Scientist: The target is a bacterial polymerase nucleotidyl transferase domain-containing protein.

Target sequence: MASDWKKILESKQVQLTEFCQHYRVLKMELFGSATGDNFDEEKSDLDFLVQFTPMSPVEYANCFFGLREALNKLFNRSIDLVEINSIRNPYFLQSIEKSRVILYAA

Starting binder: MKERRLMLGVAFWLEQLFGNNPKGQEFVKVLKKAAKNPKEAKKAIKQVEKLAKELGIEEYVDEIKDLLKKLAQ

Predicted starting complex, target first:
Amino acid sequence: MASDWKKILESKQVQLTEFCQHYRVLKMELFGSATGDNFDEEKSDLDFLVQFTPMSPVEYANCFFGLREALNKLFNRSIDLVEINSIRNPYFLQSIEKSRVILYAA
Amino acid sequence: MKERRLMLGVAFWLEQLFGNNPKGQEFVKVLKKAAKNPKEAKKAIKQVEKLAKELGIEEYVDEIKDLLKKLAQ
Repeated sequence: MASDWKKILESKQVQLTEFCQHYRVLKMELFGSATGDNFDEEKSDLDFLVQFTPMSPVEYANCFFGLREALNKLFNRSIDLVEINSIRNPYFLQSIEKSRVILYAA
Repeated sequence: MKERRLMLGVAFWLEQLFGNNPKGQEFVKVLKKAAKNPKEAKKAIKQVEKLAKELGIEEYVDEIKDLLKKLAQ
């Protein structure tokens, strides 16, 4: 259940850390169904919230899409990657606040 | 083509930040066309400074122009 994903995340922590360092991540969090009891291990997307170091649009394009691809391969499933500064809906931020779980912090 | 992928990424970046702004939507469309067509990339070089100014992001004009110049070749 929720502990099953904790074991999966722990088993991949070294690779996750390497990706975050490579793609210049300041903070990465898991949110959504993977943090709760309703996660479908076969079909559910993994929802990541990410904050990058300050960077240009071209650097952003490289890091964002590179990280999403790396996470997709690491976890073998669809990835929903959301950059914190792109969120414009304050109700969205409130809705995920209690489900956010820190995976990486630089 | 690496430059096309990067330009589509820049367009995605604009869409994330300015997608609800009509001027942002315009800039996104210009860059998406430029990513696919060298003639459109050449036209976009002439537009980028105005489009960036309308959104307050003039600091990125040179970087976007450089990528457009590579696409226009």

All structures and binding effects here are computed, not measured.

Does E15F/N20D reduce the binder's predicted affinity?

Colleague: No, it raises it greatly, and this mutant becomes the parent. Both old side chains only graze target R88. Now F15 lies against target S86 and R88 and makes a backbone hydrogen bond to R88, while D20 forms a salt bridge with it. Aromatic rings and negative charges both suit arginine, so either edit could be helping.

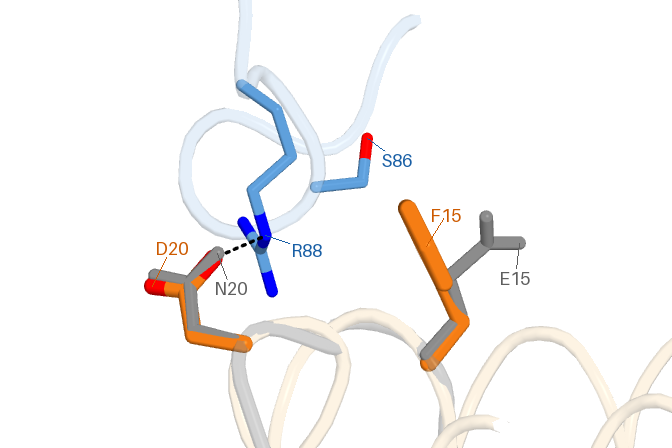
E15F/N20D beside target S86 and R88, with old side chains gray, new ones orange and target residues blue. Dashes in these pictures mark polar contacts in a single prediction; some don't hold up in repeat predictions, and the text doesn't count them.

Scientist: Is R5M/L6M/V10H something I'd regret ordering?

Colleague: Probably; predicted binding gets much worse. In the parent's first helix, R5 touches target F65, L6 skims the surface, and V10 rests against target P57 and V58. Polar histidine may suit that nonpolar patch poorly, but the mutant has no reliable pose to inspect.

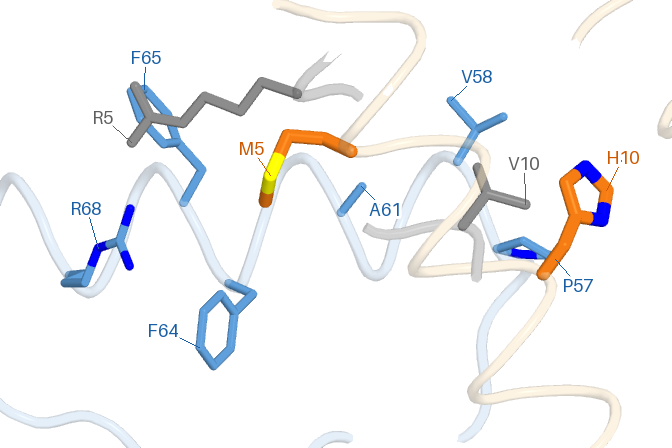
R5M and V10H, with target P57, V58, F65 and R68.

Scientist: Is complex formation favoured or disfavoured by R5M alone?

Colleague: Strongly disfavoured, in the prediction. Methionine keeps the contact with target F65 and removes a positive charge near target R68. That sounds helpful, so the contacts don't explain the loss.

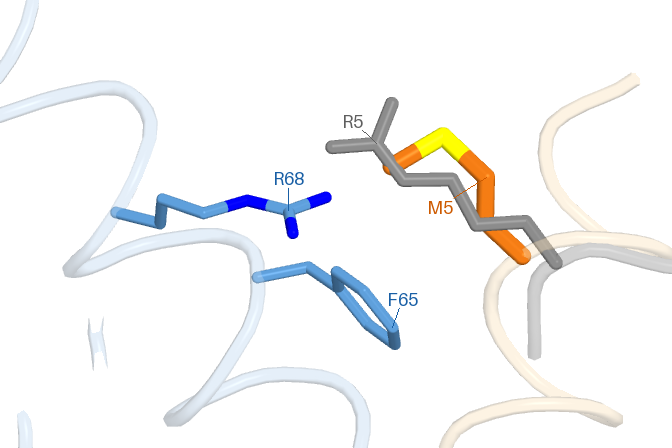
R5M near target F65 and R68.

Scientist: Does R5M/Q16V/N37S reduce affinity?

Colleague: No, it raises predicted affinity, giving a new parent. Valine keeps glutamine's contacts with target E83, N85 and S86 but leaves target Y60. Binder loop position 37 makes no lasting contact either way. Since R5M alone fares badly, the other two edits apparently rescue it. Compact V16 is the likelier cause, though it isn't isolated.

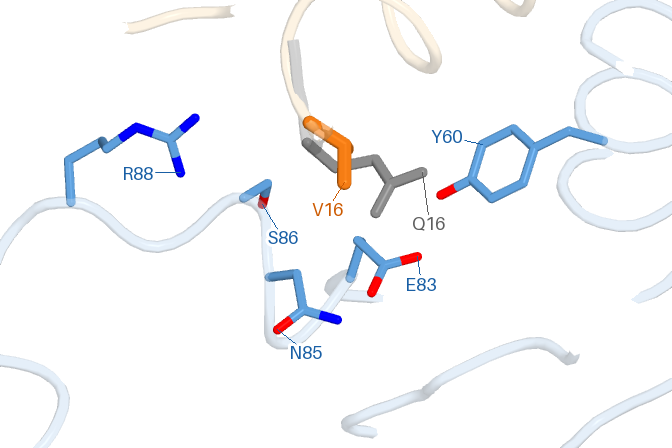
Q16V among target Y60, E83, N85 and S86.

Scientist: Would I regret ordering L6I/F15Y/I64P?

Colleague: Probably; modelled binding falls sharply, and no pose is trustworthy. The parent's L6 meets target A61 and N62, F15 meets target S86 and R88, and I64 meets target P57. Proline could disrupt the binder's fourth helix, but the blame may be shared.

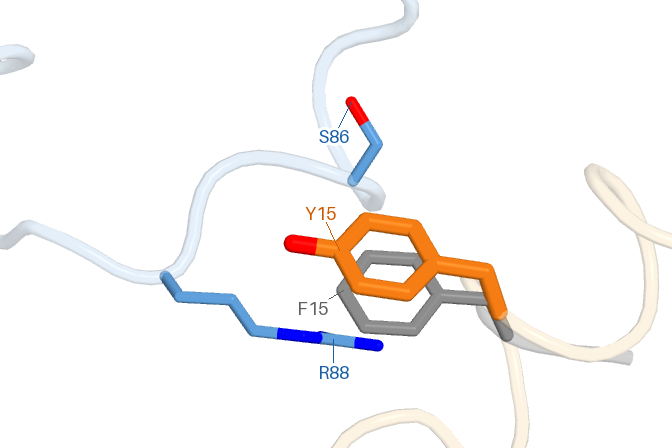
F15Y beside target S86 and R88.

Scientist: Is the complex favoured or disfavoured by V10L/F15Y?

Colleague: Heavily disfavoured, as computed. L10 still touches target P57 and V58, but binder I64 loses P57. Y15 keeps the backbone hydrogen bond to target R88 yet no longer lies against that residue. Either enlarged side chain might upset a close fit.

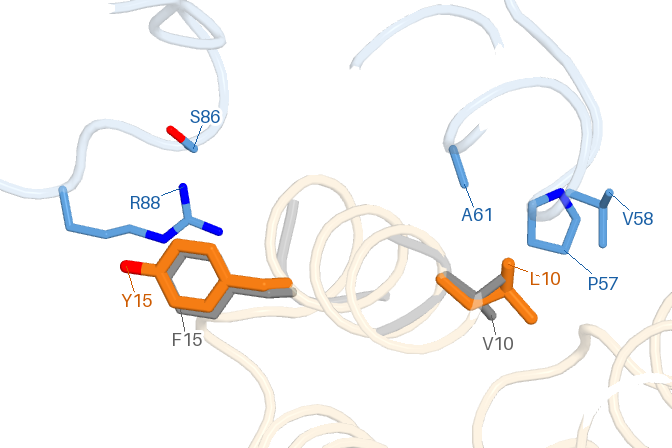
V10L/F15Y with target P57, V58, S86 and R88.

Scientist: Does V16R weaken binding?

Colleague: Yes, by a lot in the prediction. Arginine adds a salt bridge with target E83, a contact with target Y60 and a backbone hydrogen bond to target R88. However, binder F12 loses E83 and binder F15 loses target S86. The long side chain may crowd its neighbours, outweighing the charge pairing.

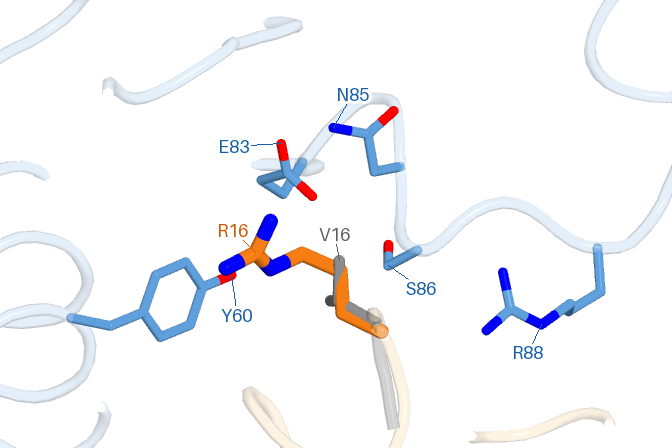
V16R among target Y60, E83, N85, S86 and R88.

Scientist: Is G19R an order I'd regret?

Colleague: Probably; expected binding is far weaker. This loop glycine just brushes target R88. Arginine hydrogen-bonds to the backbone of target N85 and I87 but puts a positive charge beside R88, and binder F15 loses its S86 contact and R88 hydrogen bond. Repulsion and displacement of F15 are both plausible causes.

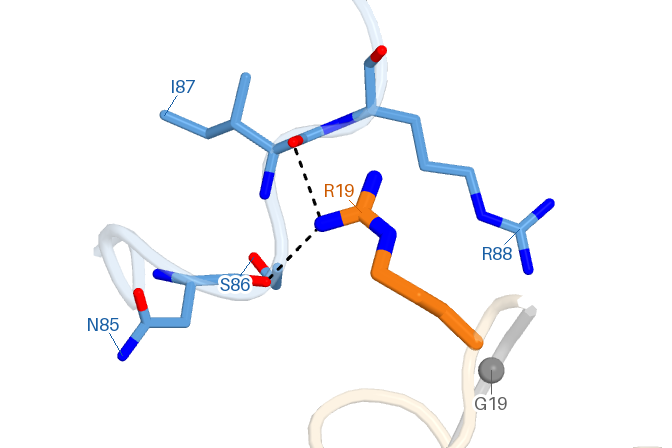
G19R beside target N85, I87 and R88.

Scientist: Is complex formation favoured by F12N/W13F/E63Q?

Colleague: No, it's predicted to be strongly disfavoured. Binder F12 covers target Y60, F64, E83 and S86, whereas asparagine offers only a hydrogen bond to Y60. F13 lacks the ring NH of tryptophan and loses the hydrogen bond to target M55's backbone. Q63 loses glutamate's bond to target S56. Any of these could matter.

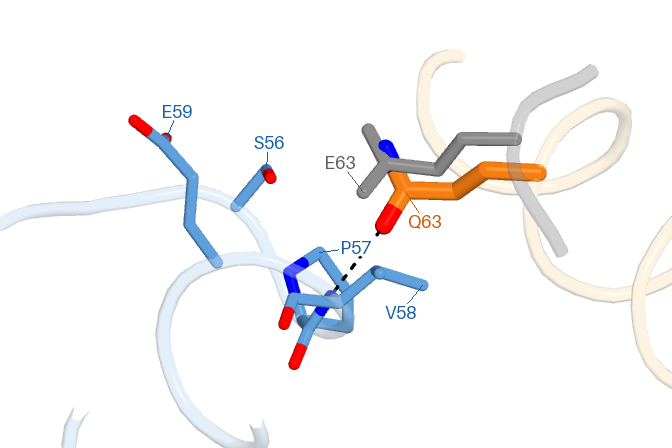
E63Q near target S56, P57 and V58.

Scientist: Does F15N/V16I lower affinity?

Colleague: Yes, predicted affinity drops steeply. N15 retains the backbone hydrogen bond to target R88 but loses the ring's packing against S86 and R88. I16 keeps valine's contacts and also reaches target Y60. I suspect the missing ring, though isoleucine's extra bulk could contribute.

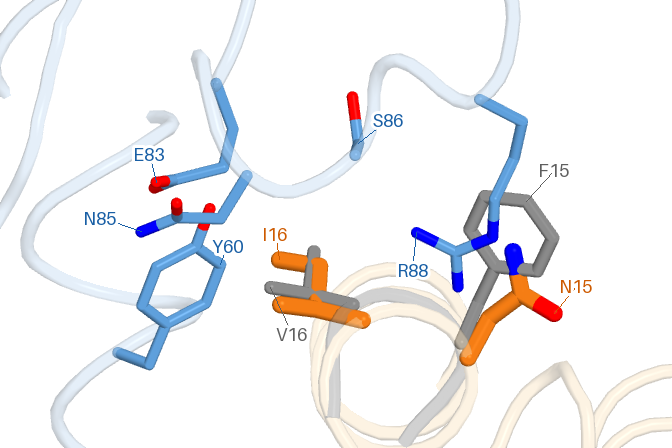
F15N/V16I with target Y60, E83, S86 and R88.

Scientist: Would I regret L6I/W13V/F15D?

Colleague: Probably; computed binding is much poorer, with no dependable pose. Besides altering L6 beside target A61 and N62, it removes two large rings: W13 against target P57 and Y60, and F15 against target S86 and R88. Small replacements presumably can't cover those surfaces.

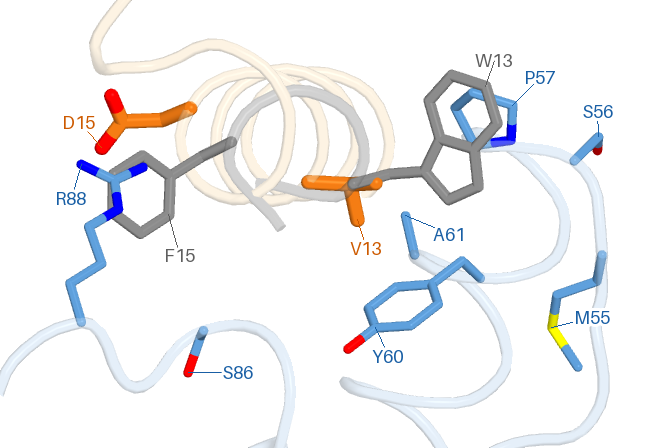
W13V and F15D with target M55, P57, Y60, S86 and R88.

Scientist: Is the complex favoured or disfavoured by F12L?

Colleague: Favoured in the model, so this becomes the parent. Leucine keeps the contacts with target Y60 and F64 while giving up E83 and S86, and binder W13 now touches target S56. A smaller hydrophobic side chain may sit more comfortably against those two aromatic rings.

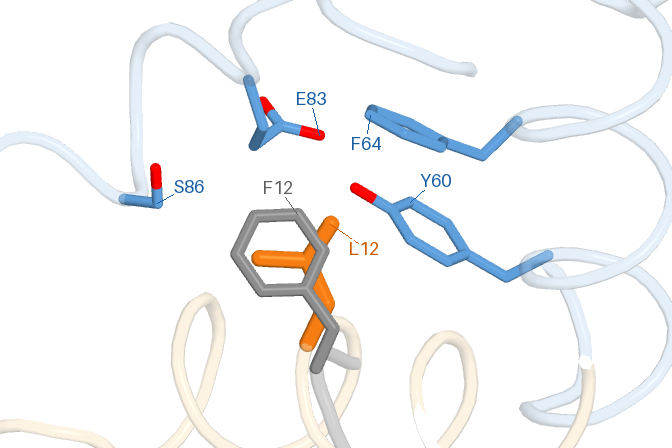
F12L with target Y60, F64, E83 and S86.

Scientist: Does E3N reduce affinity?

Colleague: No, it leaves predicted affinity about as is, and the parent stays. Neither side chain, near the start of the binder's first helix, makes lasting contact with the target, which probably explains the indifference.

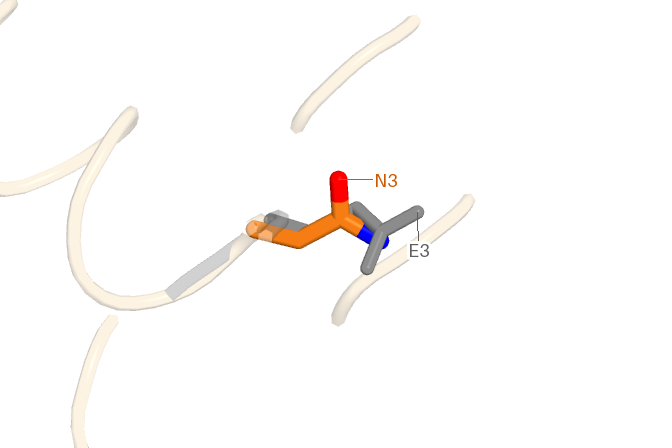
E3N, with no target residue close enough to draw.

Scientist: Is W13L/V16N/E63F something I'd regret ordering?

Colleague: Probably; predicted binding gets far worse, and the pose is uncertain. Leucine and phenylalanine can't supply the side-chain hydrogen bonds that W13 and E63 make to target M55, S56 and V58. Polar asparagine also replaces valine beside target E83, N85 and S86. Their effects can't be separated.

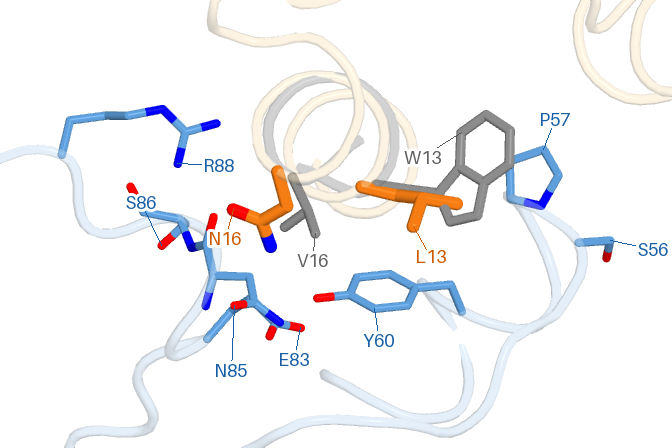
W13L and V16N, laid onto the parent's pose, with target P57, Y60, E83 and S86.

Scientist: Is complex formation favoured or disfavoured by L12R/D20E/L67Q?

Colleague: Markedly disfavoured, by prediction. R12 still touches target Y60 and F64 but brings charge to a hydrophobic site. E20 stays against target R88 without aspartate's salt bridge, suggesting that length matters as well as charge. Q67 contacts target V58, which leucine only grazes. No single edit can be blamed.

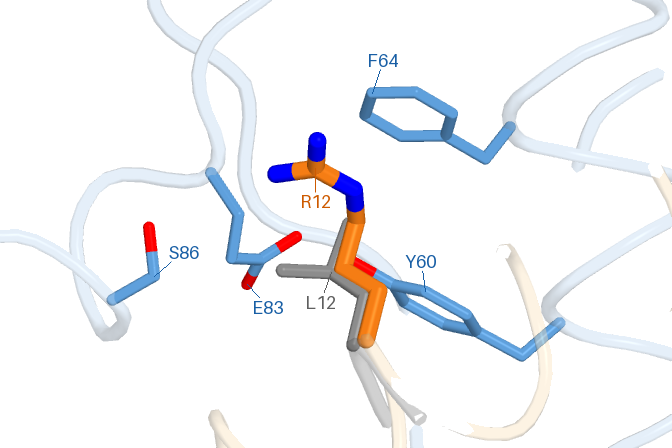
L12R beside target Y60 and F64.

Scientist: Does G9M/D20Y weaken binding?

Colleague: Yes, severely in the prediction, leaving no credible pose. Binder G9 lightly touches target Y60, A61 and F65, where there may be no room for methionine. Tyrosine also can't make D20's salt bridge with target R88.

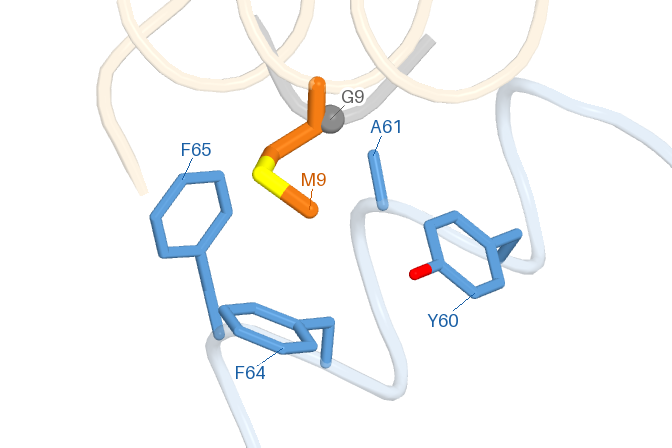
G9M facing target Y60, A61, F64 and F65.

Scientist: Would I regret ordering L6F/L12M/I64L?

Colleague: Probably; modelled binding gets worse. F6 adds target V58 to leucine's contacts, but binder V10 loses V58. M12 keeps target Y60 and F64, while L64 has only a slight hold on target P57, where isoleucine sits snugly. All three remain hydrophobic, so shape seems to matter.

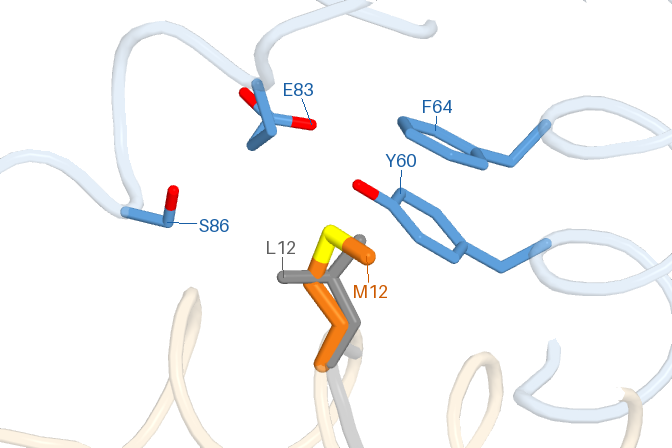
L12M beside target Y60 and F64.

Scientist: Which design comes out best overall?

Colleague: The parent carrying R5M/F12L/E15F/Q16V/N20D/N37S. It is predicted to bind far better than the start, with a confidently modelled interface.

Final binder: MKERMLMLGVALWLFVLFGDNPKGQEFVKVLKKAAKSPKEAKKAIKQVEKLAKELGIEEYVDEIKDLLKKLAQ

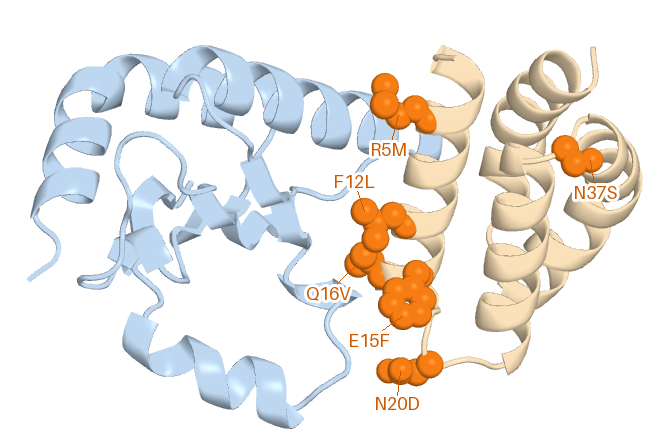
The final complex, with the target pale blue, the binder pale orange and side chains that differ from the start as orange spheres.

Scientist: What does this target want from a binder?

Colleague: The predictions favour closely fitted hydrophobic side chains along the binder's first helix: L6 against target A61 and N62, V10 against P57 and V58, L12 against Y60 and F64, and compact V16 beside E83, N85 and S86. M5 touches target F65, but succeeds only alongside Q16V/N37S.

They also favour binder W13, hydrogen-bonded to target M55's backbone, and an aromatic F15 with a short, acidic D20 at target R88. From the fourth helix, binder E63 supplies hydrogen bonds to target S56 and V58, while binder Y60 and I64 rest against target P57.

They argue against arginine at binder positions 16 and 19, despite its extra hydrogen bonds. Less certainly, since these edits come in groups, they disfavour bulk at 9 and 10, polar residues at 12, proline at 64, and replacing W13, F15, D20 or E63.